The target is a ubiquitin-like domain-containing protein from a Gemmatimonadaceae bacterium.

Target sequence: MTSIPFVQSLRTTRDVIRVGDANGAALYVRVEVPDVWDVVRVAASPDASVQSVKSAALAELVPGAEERAWVIKLRGFEVLDESRSLTQAGAVNGTIFLLTHRRRRAVK

Starting nanobody, numbered sequentially along the chain: QVQLQESGGGLVQAGGSLRLSCAASGYTVSDFSNGWYRQAPGKEREFVAAIFDDGQIHYADSVKGRFTISRDNAKNTVYLQMNSLKPEDTAVYYCAAREPSRSRPGYWGQGTQVTVSS

Structure prediction before any mutation:
């Protein structure tokens, strides 16, 4: 990264990321990634897995991330089985997922 | 012009409580996503809590059950009620705001110091 600060790197025109087969009805969800102070909007088939949405968000916002080090949450709870579809996990249109890095301990 | 002004920080004993305020101008708090972040000396800024434009709330695991984020639309103010404070909560606390569909919080306050003594 050159001398461009975090604020100047904000992308206010980022397109919606498409996940799964978009020929049918899509769920529009957001993935908030507080660790980088960013968000992506995702248009996903309802049958798309939570893992595919997580992967798409990490690819966009945290390229090179080791996915198992990241936790995706819905309504405050970790989605333990990321292979579940968005609908099976309880996502609806407008759902906000939180995607965070596993916390390091504050004290050793 | 969007401005955020934090207040309510200070020194408190472990187990105590503080309420932080973030007075906002230049935007309506209910139209944006609003959050609290903190930074301890020598550490990276970390997420604490957010209230999104649709009213959904999220907390970092380290504060869940102890901290409560809220907003008062009439006062255009976002709050962070901090209970059961621990020395590990010592940090400068920043409020942040972001348009709901845009990348990253675009606006930050100046920060308010919270110091929790044992």
């Amino acid at each position: 990264m050159t001398s461009i600060p975090f604020v100047q790197s904000l992308r206010t025109t980022r397109d919606v990321i498409r996940v799964g087969d978009a020929n049918g009805a899509a769920l529009y969800v957001r993935v908030e990634v507080p660790d980088v102070w960013d968000v992506v909007r995702v248009a996903a088939s309802p049958d798309a897995s939570v893992q595919s949405v997580k992967s798409a968000a990490l690819a966009e916002l945290v390229p090179g991330a080791e996915e198992r080090a990241w936790v995706i949450k819905l309504r405050g709870f970790e989605v333990l089985d990321e292979s579940r579809s968005l609908t099976q996990a309880g996502a609806v249109n407008g759902t906000i997922f939180l995607l965070t890095h596993r916390r390091r301990r504050a004290v050793k | 012009q969007v401005q955020l002004q934090e207040s309510g920080g200070g020194l408190v004993q472990a187990g105590g409580s503080l309420r932080l305020s973030c007075a906002a101008s230049g935007y309506t708090v209910s139209d944006f996503s609003n959050g609290w972040y903190r930074q301890a000396p020598g550490k990276e800024r970390e997420f604490v809590a957010a209230i999104f434009d649709d009213g959904q709330i999220h907390y970092a695991d380290s504060v869940k059950g102890r901290f409560t984020i809220s907003r008062d639309n009439a006062k255009n103010t976002v709050y962070l009620q901090m209970n059961s404070l621990k020395p590990e909560d010592t940090a400068v606390y920043y409020c942040a705001a972001r348009e709901p569909s845009r990348s990253r919080p675009g606006y930050w306050g100046q920060g308010t110091q919270v110091t929790v003594s044992s």

None of these binders has been made or assayed, and all structures and effects on binding are computed predictions.

## Step 1: R98F

R98F makes the modelled interaction much weaker. In the starting design, the first incumbent, R98 of CDR3 forms a salt bridge with target E32 and lies against target V39. With phenylalanine, no reliable binding arrangement emerges, plausibly because an uncharged ring cannot pair with the glutamate.

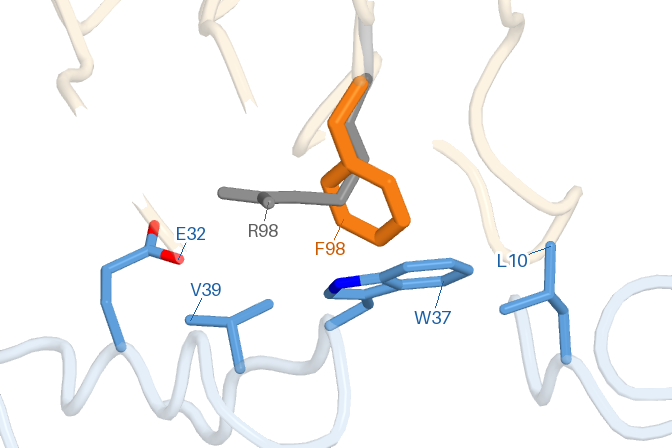
R98F overlaid on the earlier pose near target E32, W37 and V39, with the old side chain gray, the new one orange and target residues blue. Dashes in these pictures mark polar contacts in a single prediction; some don't hold up in repeat predictions, and the text doesn't count them.

## Step 2: G106F

G106F comes out behind in the prediction. This CDR3 glycine has no steady contact with the target, yet the variant cannot be placed with confidence. The contacts offer no explanation, though the loop may need glycine's flexibility or small size.

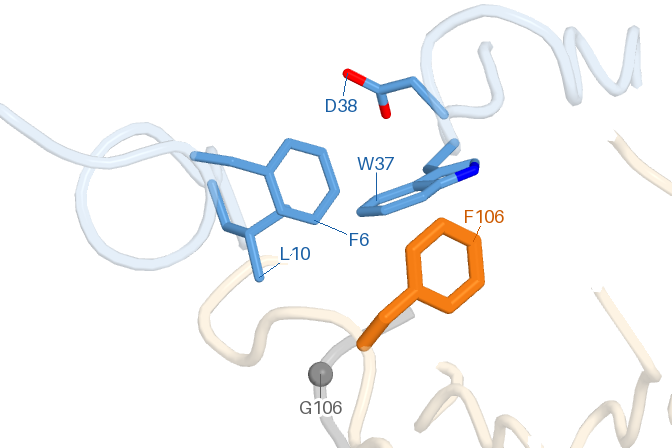
G106F overlaid on the earlier pose near target F6, L10, W37 and D38.

## Step 3: F52Y

With F52Y the modelled interface improves, and the variant becomes the incumbent. Both rings at this CDR2 position rest against target E32 and I96, but the pose shifts. Binder S33 now meets target W37, and binder R102 reaches target V39 and E60, while binder S103 loses its hydrogen bonds to target R14 and D38. The added hydroxyl may suit a partly polar surface, although it shows no hydrogen bond of its own.

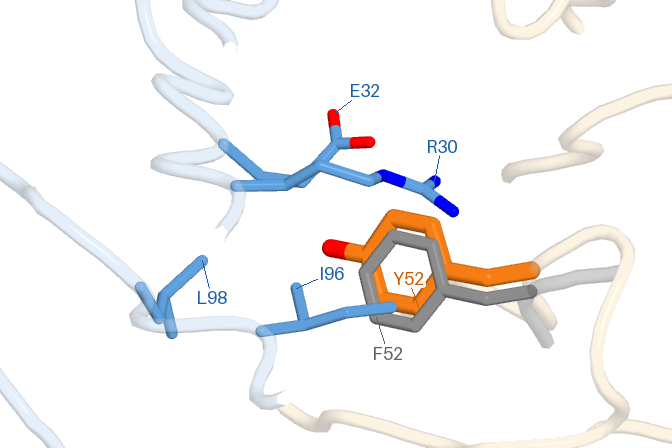
F52Y with target R30, E32, I96 and L98.

## Step 4: S33V+H58E+S101D+R102W

S33V+H58E+S101D+R102W comes out ahead in the prediction and is carried forward. In CDR1, V33 keeps the serine's contact with target W37, now through a nonpolar side chain. In CDR2, H58 touches only target L98, whereas E58 adds target T100 and a salt bridge to target K73, which binder D61 relinquishes. In CDR3, D101 loses the serine's faint contact with target R41, and W102 trades contacts with target V39, E60 and L61, including a salt bridge, for one with target R14.

The pose shifts again: binder Y52 moves from target I96 to L98, binder D54 settles against I96, and binder Q56 hydrogen-bonds to that residue's backbone. No single substitution can be credited.

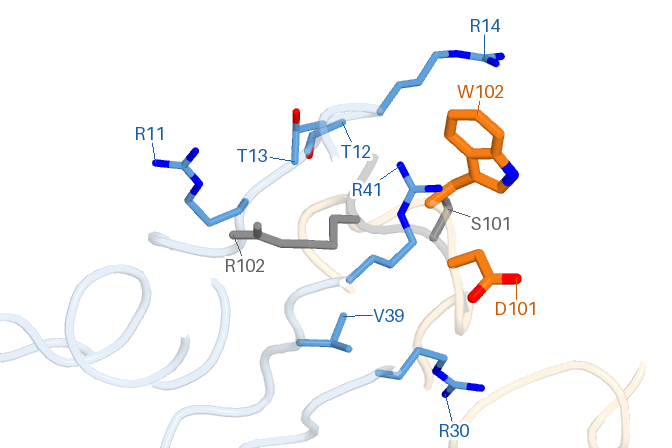
R102W and S101D with target R14, R30, V39 and R41.

## Step 5: D31T+S103G

The modelled interaction gets stronger with D31T+S103G, giving a new incumbent. Position 31 in CDR1 has no steady target contact before or after, and position 103 in CDR3 only grazes the target in either form. The gains lie nearby: the backbone of binder P100 hydrogen-bonds to target R30, binder D101 meets target R41, and binder R104 meets target W37. Framework Y37 loses its packing against target P34. Glycine may let CDR3 settle better, but the two substitutions are not separated.

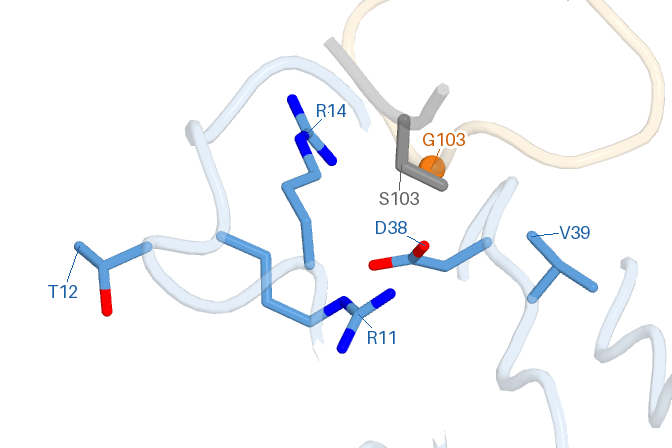
S103G with target R11, T12, D38 and V39.

## Step 6: E58F

Under E58F the modelled interface deteriorates sharply. Phenylalanine retains the contact with target L98 but loses target T100 and the salt bridge to target K73. The pose shifts, and binder Q56 loses its hydrogen bond. Beside this lysine, a complementary charge appears more useful than additional nonpolar surface.

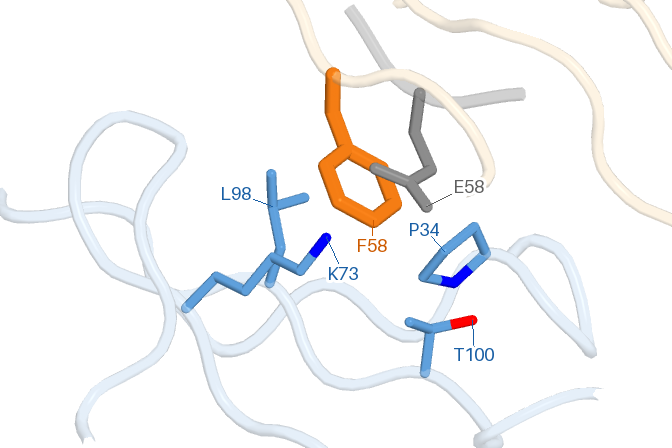
E58F with target P34, K73, L98 and T100.

## Step 7: N34F+D54S+R98E+G103T

N34F+D54S+R98E+G103T falls far behind the incumbent in the prediction, and no dependable pose is found. In the incumbent, N34 of CDR1 and G103 only brush the target, D54 lies against target I96, and R98 pairs with target E32. Reversing the charge at 98 would replace attraction with repulsion, a likely but unisolated cause.

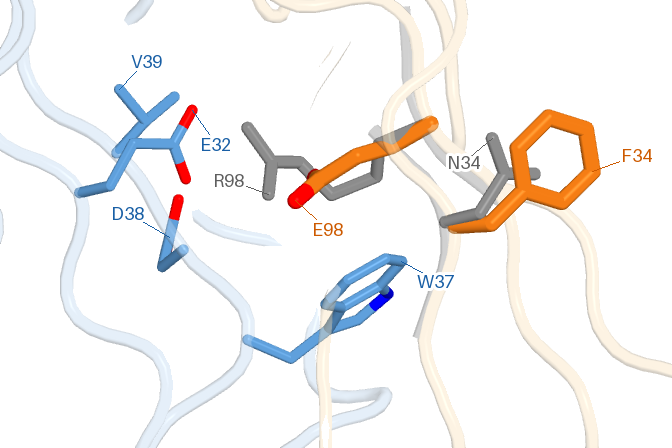
R98E and N34F overlaid on the earlier pose near target E32, W37, D38 and V39.

## Step 8: G35D+D53L

A much weaker modelled interaction follows G35D+D53L, with the binder's placement uncertain. G35 of CDR1 sits at the edge of target W37, where aspartate would introduce bulk and charge. D53 of CDR2 forms a salt bridge with target R30, which leucine cannot supply. Either substitution could be responsible.

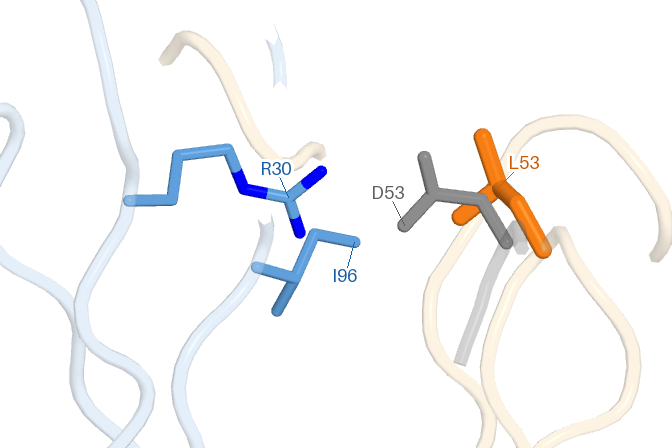
D53L overlaid on the earlier pose near target R30 and I96.

## Step 9: R98Q

R98Q comes out far behind in the prediction, without a trustworthy pose. The incumbent's arginine lies along target W37 and V39 and pairs with target E32, despite the like charge of target R30 nearby. Glutamine is polar but shorter and neutral. Together with the phenylalanine and glutamate variants, this suggests that the site needs both reach and positive charge.

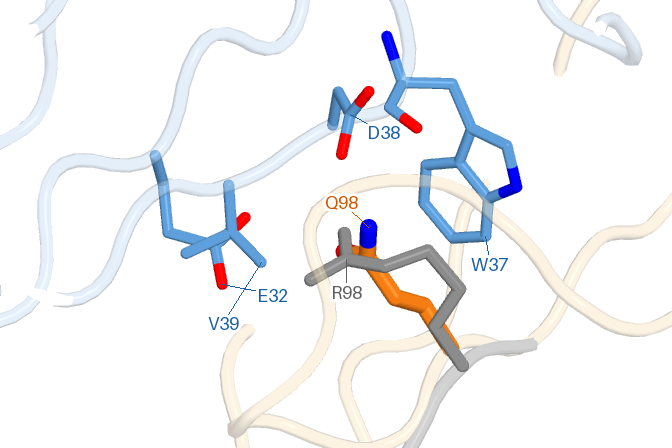
R98Q overlaid on the earlier pose near target E32, W37, D38 and V39.

## Step 10: Y52F

Reverting with Y52F makes the modelled interface deteriorate markedly. The ring keeps target E32 but loses target L98. In CDR3, binder P100 and R104 lose their backbone hydrogen bonds to target R30 and D38, respectively, and R104 leaves target W37. Tyrosine is thus favored in both backgrounds, perhaps because it positions the binder so that distant contacts can form.

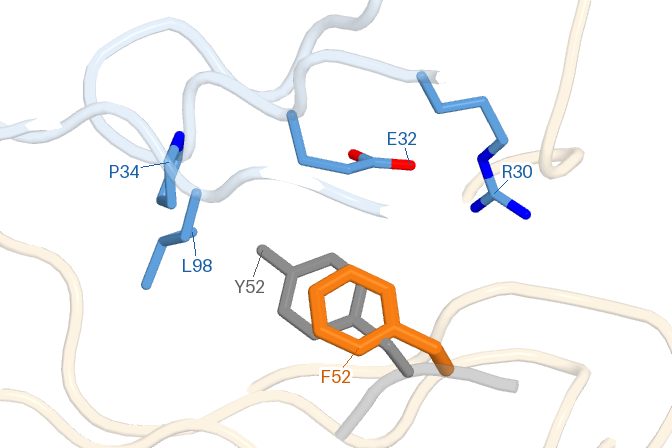
Y52F with target R30, E32, P34 and L98.

## Step 11: D53N+E58D+W102N+P105A

The modelled interaction gets weaker with D53N+E58D+W102N+P105A. N53 reduces the salt bridge with target R30 to a hydrogen bond. The shorter D58 still pairs with target K73 but no longer reaches target T100. N102 gives up target R14, and A105 in CDR3 loses proline's contact with target Q8 and its backbone hydrogen bond to target W37. Several modest losses may be accumulating.

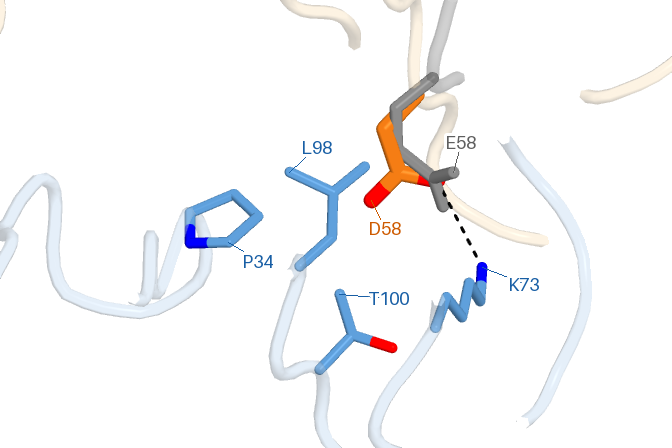
E58D with target P34, K73, L98 and T100.

## Step 12: W102F

W102F leaves the modelled interaction essentially unchanged, so the incumbent stays. Tryptophan lies against target R14, whereas phenylalanine merely skims target R11, T13 and V39. Aromatic rings often pair well with arginine, but this contact appears dispensable.

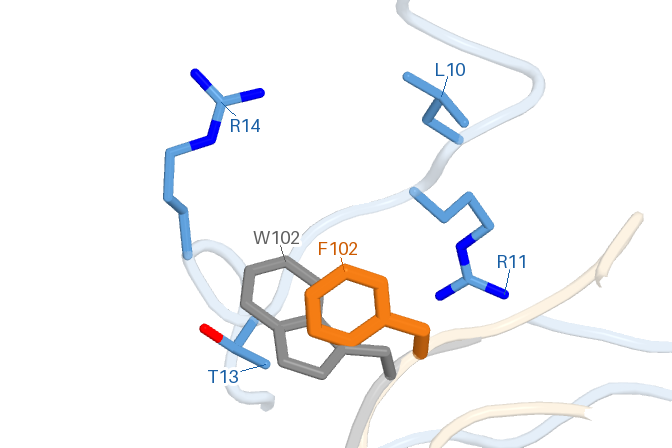
W102F with target L10, R11, T13 and R14.

## Step 13: D54Y

D54Y weakens the modelled interaction considerably. Tyrosine preserves the aspartate's contact with target I96, but the pose shifts. Binder Q56 and P100 lose their hydrogen bonds to target I96 and R30, respectively, and binder E58 leaves target T100. The larger side chain may displace CDR2 from its seat.

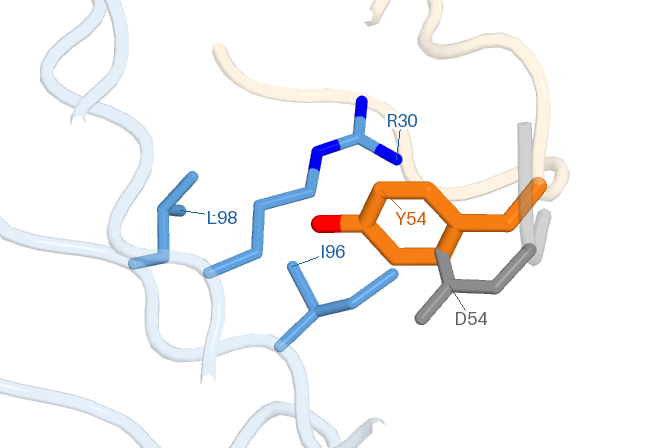
D54Y with target R30, I96 and L98.

## Step 14: Y52L+Q56F

The prediction puts Y52L+Q56F far behind. Leucine keeps tyrosine's contacts with target E32 and L98, while F56 exchanges the hydrogen bond to the backbone of target I96 for contacts with target R75 and G76. Binder D101 and R104 also lose target R41 and W37, respectively. Nonpolar contact seems a poor replacement for these polar groups, though their contributions cannot be separated.

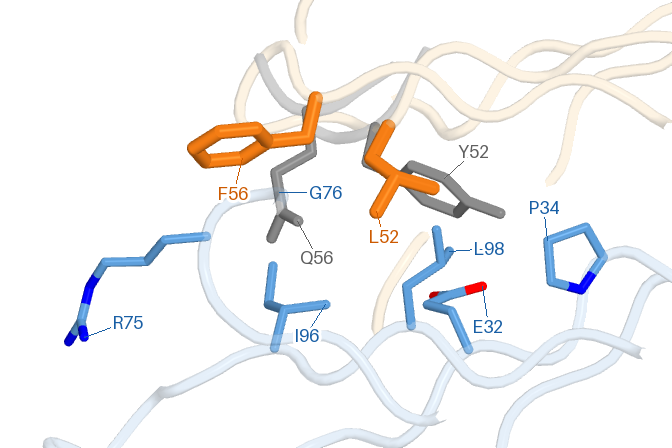
Q56F and Y52L with target E32, R75, G76, I96 and L98.

## Step 15: N34R+D54E

With N34R+D54E, the modelled interface deteriorates severely. Binder R34, like the asparagine, scarcely meets target W37, while E54 leaves target I96 and only brushes target G94. The pose shifts, costing binder Q56 its hydrogen bond and binder E58 its contact with target T100. Retaining the charge at 54 does not preserve the arrangement, although the arginine may be the cause.

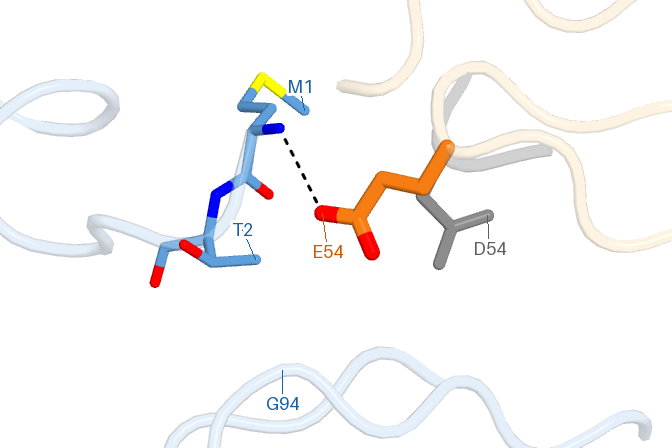
D54E near target M1, T2 and G94, with the old binder overlaid on the new pose.

## Step 16: E58M+P100R+R104H+P105E

E58M+P100R+R104H+P105E yields a far weaker modelled interaction. M58 touches target P34, K73, L98 and T100 but cannot form the salt bridge. Binder R100 lies against target R30 without proline's backbone hydrogen bond. H104 loses the arginine's network: packing against target V7, W37 and D38, hydrogen bonds to target S9 and D38, and a salt bridge to D38. E105 loses target Q8 and the hydrogen bond to target W37. The losses at 104 are the most extensive, but their effect is not isolated.

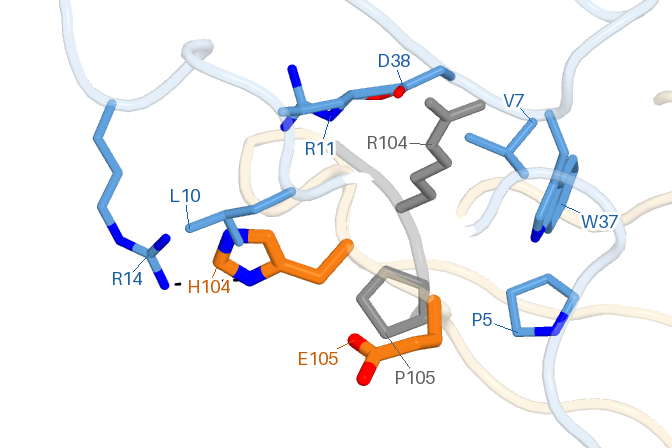
R104H and P105E with target V7, R11, W37 and D38.

## The resulting design

The best design is the incumbent from step 5, carrying D31T+S33V+F52Y+H58E+S101D+R102W+S103G. It comes out far ahead of the start in the prediction, with a confidently modelled interface.

Final sequence: QVQLQESGGGLVQAGGSLRLSCAASGYTVSTFVNGWYRQAPGKEREFVAAIYDDGQIEYADSVKGRFTISRDNAKNTVYLQMNSLKPEDTAVYYCAAREPDWGRPGYWGQGTQVTVSS

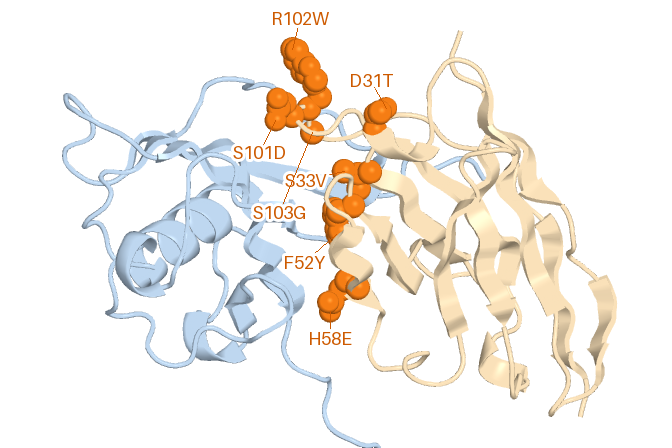
The final complex, with the target pale blue, the binder pale orange and side chains that differ from the start as orange spheres.

The predictions favor a binder that matches the target's charges while enclosing its W37, here with binder V33, Y37, A96, R98, R104 and W108. Single substitutions give the clearest guidance: arginine at binder 98 for target E32, glutamate at 58 for target K73, tyrosine at 52 over target E32 and L98, compact aspartate at 54 beside target I96, and glycine at 106.

Combined substitutions suggest, less firmly, keeping binder D53 opposite target R30, binder Q56 at the backbone of target I96, and binder R104 and P105 along target W37 and D38. Binder position 102 accepts either tryptophan or phenylalanine. The predictions disfavor replacing salt-bridging residues with neutral ones, removing the hydroxyl at 52, and adding bulky rings at 54 or 106.